Biochemist: The target is a VOC domain-containing protein from Alphaproteobacteria: MIGYVMVGTNDIKQSLKLYDKILPFAGMKKIESTSDYVGYASIFSDDEKITFYITKPYNGKNATFGNGSMIAFLCQDKQSVDNFHRIGLENGAKDEGAPGFRPGYEDYFSYLRDFDGNKICAYYELSK

The starting nanobody, numbered sequentially along its chain, is: QVQLVESGGGSVQAGGSLRLSCAASGSISDFDVVAWFRQAPGKGREGVAVIYYGPLTYDAVKGRFTISQDNAKNTLYLQMNSLKPEDTAMYYCAAVKEVDLYSLLVKPGAYDYWGQGTQVTVSS

Predicted starting complex, target first:
Amino acid sequence: MIGYVMVGTNDIKQSLKLYDKILPFAGMKKIESTSDYVGYASIFSDDEKITFYITKPYNGKNATFGNGSMIAFLCQDKQSVDNFHRIGLENGAKDEGAPGFRPGYEDYFSYLRDFDGNKICAYYELSK
Amino acid sequence: QVQLVESGGGSVQAGGSLRLSCAASGSISDFDVVAWFRQAPGKGREGVAVIYYGPLTYDAVKGRFTISQDNAKNTLYLQMNSLKPEDTAMYYCAAVKEVDLYSLLVKPGAYDYWGQGTQVTVSS
């Protein structure tokens, strides 16, 4: 199992403004914030376990995105996927794929790039 | 000073439906988070559904319960469909105006305002 995921940023204040507004649609809330990193947890969890971080890189160098890397956030319905994407675009994310179905998949997806080029997905599982 | 008052509880047979209402004495849109909790006899309060930017439901009631709010009426709703005997509990609405950084929304302690509760009893 994955314990947590981190994405790097060159401007944490700018990045958290985006993620603070989109991650609630995936049932996540900010629970920790410092000048160096921000941590998000599931609102359904009864512990303080952070599963997603936005961070300045540990080595002090510029953050870069990894080609082929993506973080997918699970939503409860198609409307949450739509809102995640729309609110993301309104708050400075770049469009990487409008909400919709994809050939060969039953699930409903949307794709964005954050300010640092990290690819993120919001999706809803129509089938269990 | 904000007051929350639940209504719509009662007895229903399994498979039935109920709609709970929570009337707020002030503007419900002023709250960062509004939620429904329930408490079965001998158990702690557990989260049922929450509005945090959008509506979200907990796993136990996912697909059966829907939370919504009507800002013009200052009312929070819980539509409960396909009711089961294990849904028998006292149901509470809860709210917080400004959610704290470390608050976990599943925990009753995250919420400053509470209603008195309304009883829901589901018979088999």

Structural biologist: All structures and binding effects here come from computational prediction, not from measurements at the bench.

Biochemist: The first variant combines L56V in CDR2 with L101D and P108E in CDR3. What do the original residues touch?

Structural biologist: L56 lies against the target's G27, I43, F44 and Q76. L101 makes a backbone hydrogen bond to target K29 and covers K30 through S33, while P108 has no steady contact. The combination is predicted to diminish binding sharply, and no reliable pose emerges. With simultaneous mutations, the blame cannot be assigned, and the starting design remains the template.

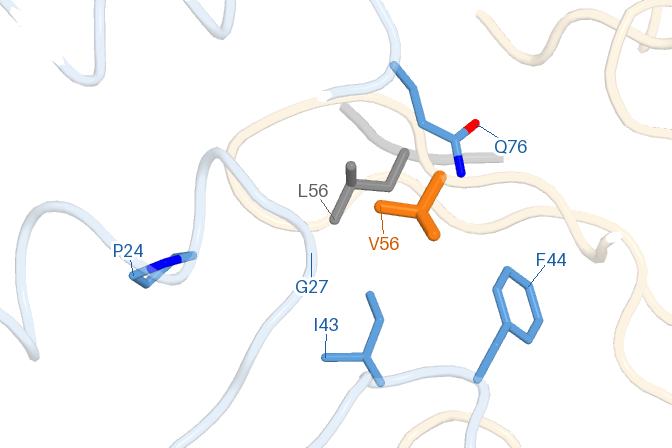
Binder mutation L56V near target P24, G27, I43, F44 and Q76, with the old side chain gray, the new one orange and target residues blue. Here and below, any dashes link polar atoms that lie close in one sampled model; only those that persist from model to model count as bonds in the text.

Biochemist: What about K107Y in CDR3?

Structural biologist: K107 rests against the target's D46. Computed binding goes down steeply with tyrosine, and the nanobody's placement becomes uncertain. A positive charge probably suits this acidic loop in a way that a neutral ring cannot.

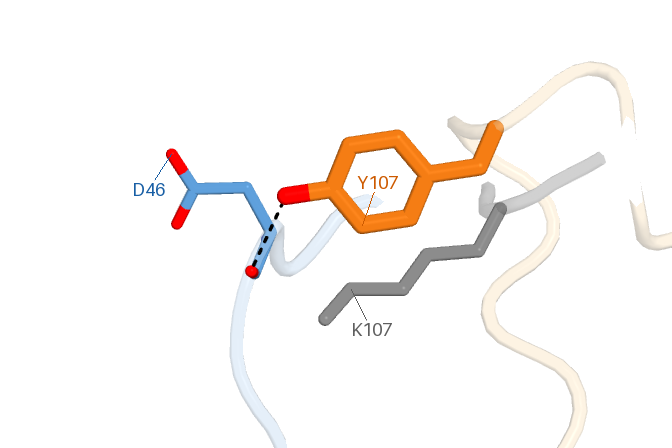
Binder mutation K107Y beside target D46.

Biochemist: How do L101I, L104W and V106A fare together?

Structural biologist: In this CDR3 stretch, L101 lies along target K29 to S33, L104 touches target D46 and E48, and V106 touches D46. The modelled interface improves, making this the new template.

I101 keeps the backbone bond to K29 and contacts with K30 and I31. W104 reaches target I31, A41, E48 and K49. A106 forms a backbone-to-backbone hydrogen bond with target I43 and nestles against F44, S45 and D46. Binder K107 also gains a salt bridge to E48, though binder L56 loses G27. Plausibly the broad indole covers more surface while alanine lets the backbone approach, but neither can be credited separately.

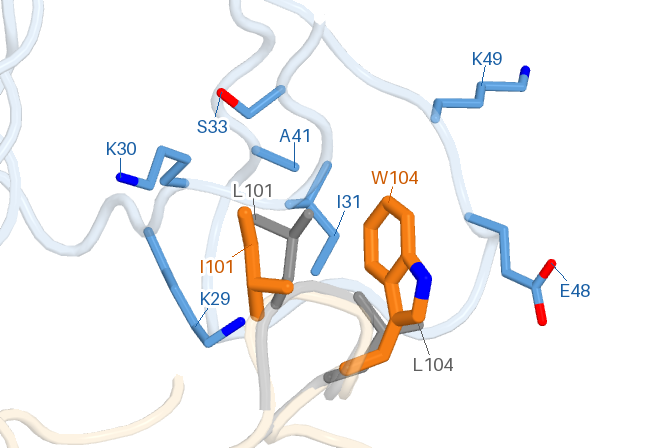
Binder mutations L104W and L101I among target K29, K30, I31, S33, A41, E48 and K49.

Biochemist: And I101D on that template?

Structural biologist: I101 sits against target K30 and I31, with its backbone bonded to K29. Predicted affinity falls drastically, leaving no dependable pose. Despite the nearby lysines, the site seems to prefer a nonpolar side chain, perhaps because aspartate is costly to strip of water and target E32 is close. That may also account for part of the first variant's loss.

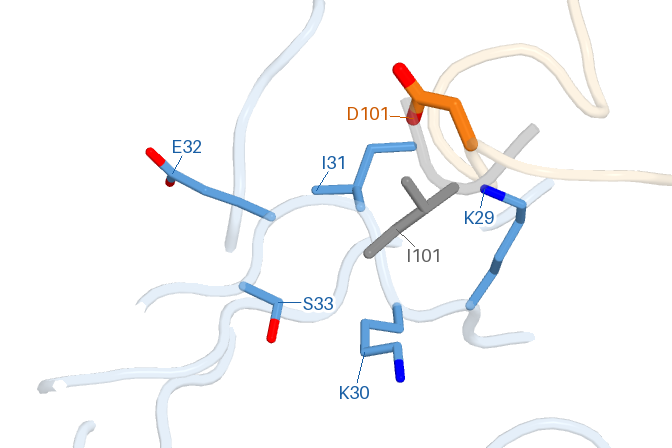
Binder mutation I101D, laid onto the template's pose, near target K29, K30, I31, E32 and S33.

Biochemist: Next come Y53W and L56H in CDR2, with S103F in CDR3.

Structural biologist: Y53 touches the target's P24, L56 meets I43, F44 and Q76, and S103 bonds through its backbone to K29. This variant underperforms badly in silico and finds no convincing placement. The larger rings might crowd the interface, or histidine might be too polar at position 56, but these causes cannot be separated.

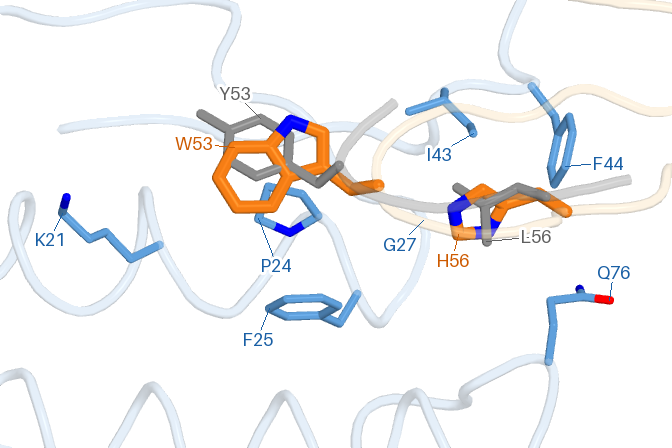
Binder mutations L56H and Y53W near target K21, P24, F25, G27, I43, F44 and Q76.

Biochemist: What happens with Y102G, which removes a CDR3 side chain altogether?

Structural biologist: In the template, Y102 only grazes target K29, I31, E32 and S33. Glycine is predicted to boost binding, and it is carried forward. G102 makes a backbone-to-backbone hydrogen bond with target I31. The ring was probably contributing little, and glycine's conformational freedom may let the loop pair with this strand.

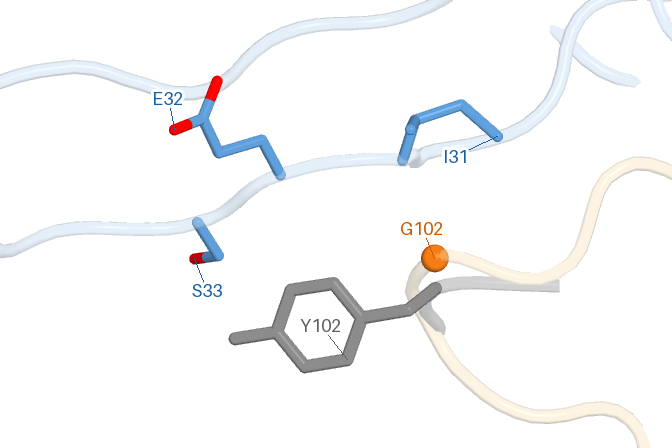
Binder mutation Y102G beside target I31, E32 and S33.

Biochemist: How does L56V do by itself?

Structural biologist: L56 now contacts the target's F44 and Q76. With valine, the modelled interface deteriorates severely. V56 still touches both and adds I43, so the contacts do not explain the drop. Leucine's length and shape may simply fit better than a shorter side chain that branches next to the backbone.

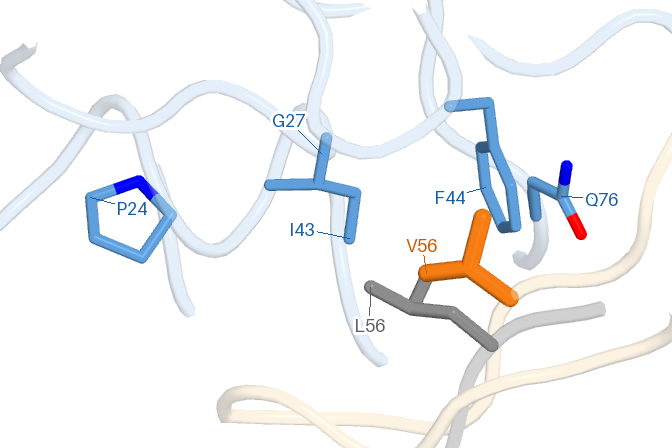
Binder mutation L56V near target P24, G27, I43, F44 and Q76.

Biochemist: And L105F in CDR3?

Structural biologist: L105 lies against target K29 and I43. Computed binding goes down by a wide margin. F105 keeps the same partners, and binder W104 even picks up target S45, so again the contacts offer no clear cause. A rigid ring may be a poor fit for the space that leucine fills.

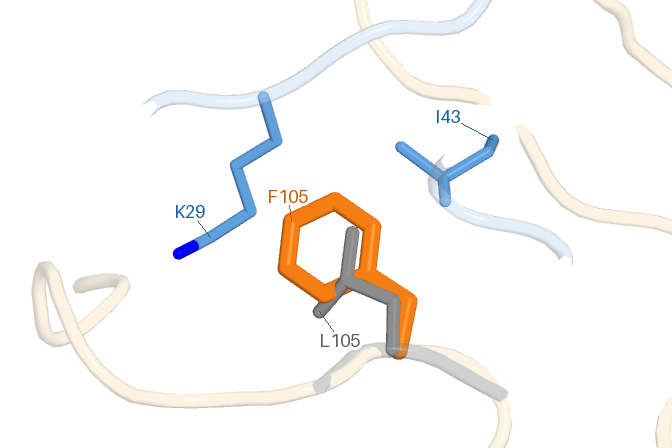
Binder mutation L105F beside target K29 and I43.

Biochemist: What if L56Y, L105F and A106F are combined?

Structural biologist: L56 touches target F44 and Q76, and L105 touches K29 and I43. A106 holds its backbone bond to I43 alongside F44, S45 and D46. The variant falls far short of the template in silico, with no trustworthy pose. L105F is already unfavorable alone, so this says little about the other rings, although crowding seems plausible.

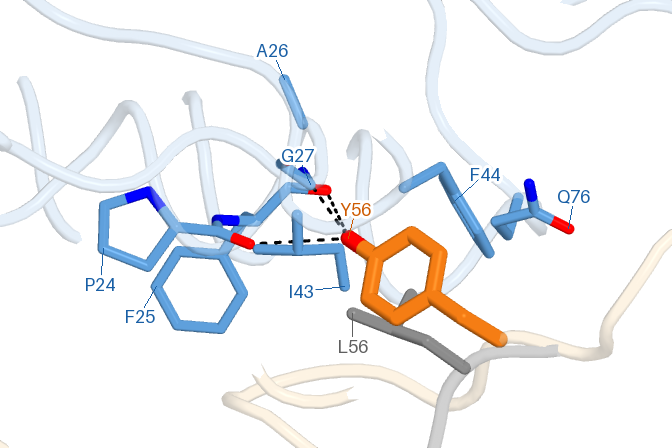
Binder mutation L56Y near target P24, F25, A26, G27, I43, F44 and Q76.

Biochemist: What does D100P do to CDR3?

Structural biologist: D100 contributes a backbone hydrogen bond to target K29. Predicted affinity is essentially unchanged, and the template keeps aspartate. P100 preserves the bond, while binder W104 gains target S45 and binder A106 loses D46. Proline has no amide hydrogen, so the bond presumably uses its carbonyl, and the side chain appears to matter little.

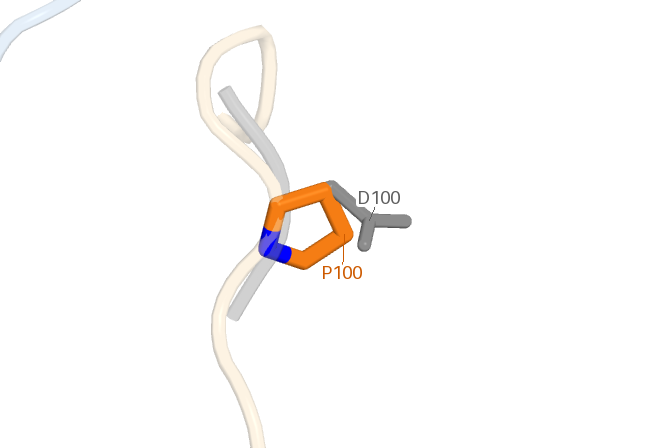
Binder mutation D100P, with no target residue close enough to be drawn.

Biochemist: How about A106L alone?

Structural biologist: A106 sits by target F44, S45 and D46, bonded to the backbone of I43. Leucine is predicted to diminish binding greatly. L106 still touches F44 and D46, but the I43 bond disappears, as does the bond from binder K107 to the backbone of D46. New contacts from binder L56 to target G27 and from W104 to S45 do not compensate. Extra bulk likely holds the backbones apart, which fits the original valine also lacking the I43 bond.

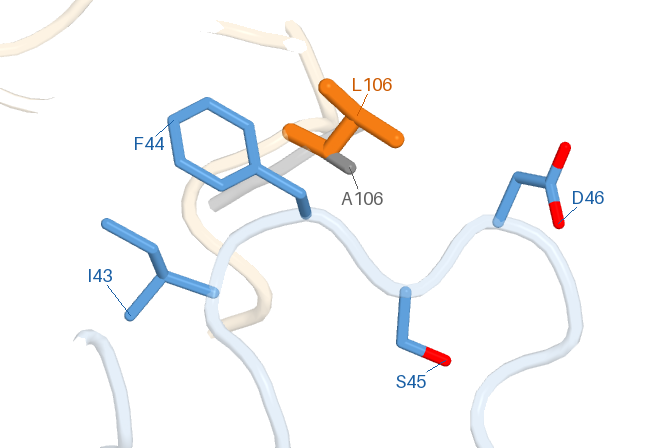
Binder mutation A106L beside target I43, F44, S45 and D46.

Biochemist: Back in CDR2, what comes of T57W?

Structural biologist: T57 makes a backbone hydrogen bond to the target's Q76. Predicted affinity falls, though less steeply than with A106L. W57 retains the bond and adds contact with Q76, so no lost interaction at this position explains the result. The indole may be awkward to accommodate beside that polar loop.

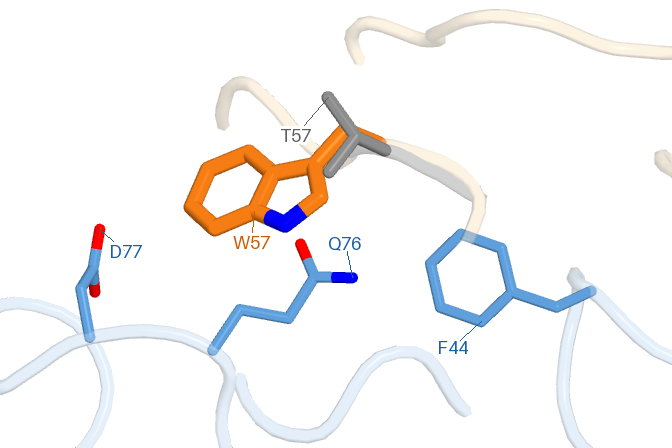
Binder mutation T57W near target F44, Q76 and D77.

Biochemist: Then there is L56S with S103L and A106W.

Structural biologist: L56 covers target F44 and Q76, while S103 and A106 make backbone bonds to target K29 and I43, respectively. Computed binding goes down heavily, and the pose is unresolved. Serine gives up nonpolar surface and tryptophan adds bulk where leucine already seems too large, so either could be responsible. The effect of S103L is unknown.

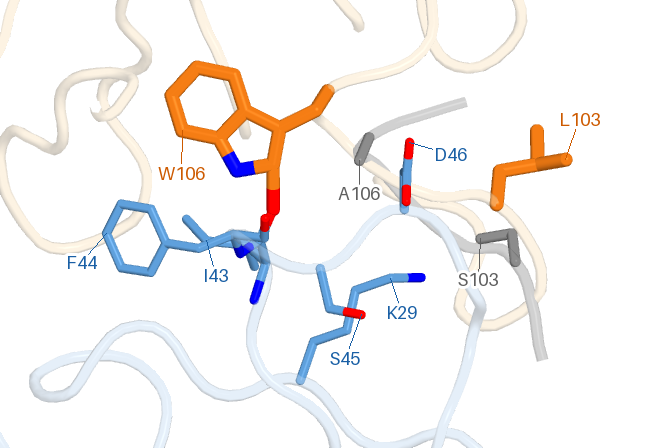
Binder mutations A106W and S103L near target K29, I43, F44, S45 and D46.

Biochemist: What about G54Y in CDR2?

Structural biologist: G54 has no steady contact with the target. The tyrosine variant outperforms the template in silico and replaces it. Y54 settles against target F25, D77, Q79 and S80, hydrogen bonding to D77 and to the backbone of S80. Binder V50 also gains contact with target I43. Tyrosine probably suits this previously unused patch because it offers both a nonpolar ring and a polar hydroxyl.

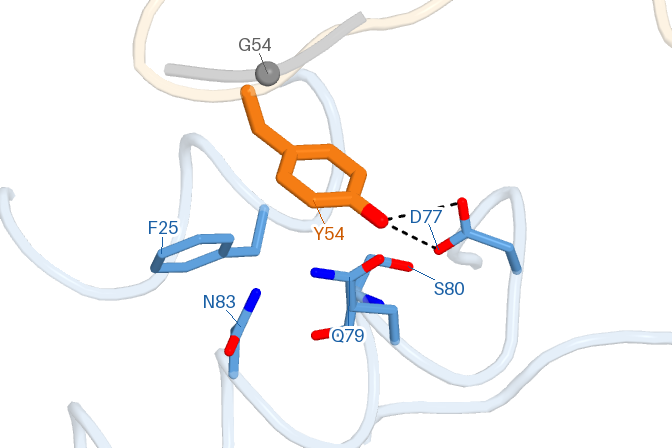
Binder mutation G54Y among target F25, D77, Q79, S80 and N83.

Biochemist: And V34L in CDR1?

Structural biologist: V34 makes no consistent contact with the target. Computed binding holds about level, so valine stays. L34 does not engage the target either, as might be expected of a conservative change outside the interface.

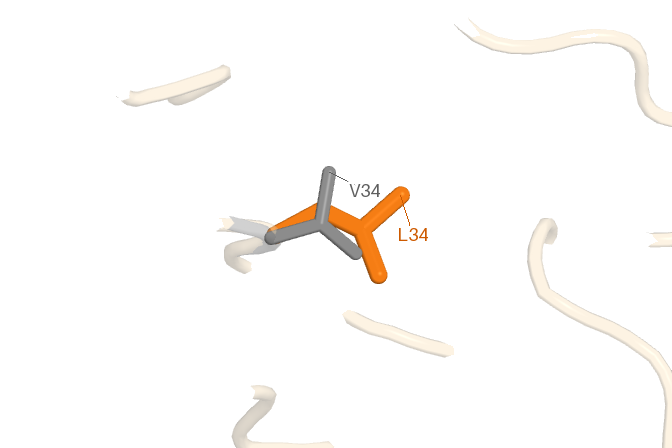
Binder mutation V34L, with no target residue near enough to be shown.

Biochemist: Which design comes out best overall?

Structural biologist: The one carrying G54Y, L101I, Y102G, L104W and V106A. Its interface is confidently modelled, and its predicted binding is far better than that of the starting design.

Its sequence is: QVQLVESGGGSVQAGGSLRLSCAASGSISDFDVVAWFRQAPGKGREGVAVIYYYPLTYDAVKGRFTISQDNAKNTLYLQMNSLKPEDTAMYYCAAVKEVDIGSWLAKPGAYDYWGQGTQVTVSS

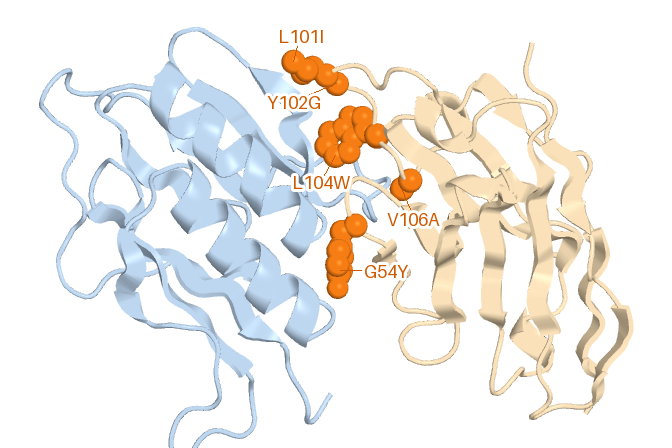
The final complex, with the target pale blue, the binder pale orange and side chains that differ from the start shown as orange spheres.

Biochemist: So what does this target want from a binder?

Structural biologist: The predictions favor a CDR3 that makes backbone hydrogen bonds to target K29, I31 and I43. That goes with glycine at binder position 102 and a small residue such as alanine at 106, while 100 tolerates proline. Around those bonds, they favor an aliphatic side chain at 101, leucine at 105, and lysine at 107 facing the target's acidic D46 and E48. Tryptophan fits at 104, though its contribution is not isolated.

In CDR2, they favor tyrosine at 54 reaching target F25, D77 and S80, leucine at 56 against F44 and Q76, and threonine over tryptophan at 57. Binder Y52, Y53 and Y58 add contact around target P24 and F44.

They argue against aspartate at 101, bulk at 106, a ring at 105 or 107, and shortening L56 to valine. Added size looks most useful where it reaches unoccupied target surface, and risky where the backbones already meet.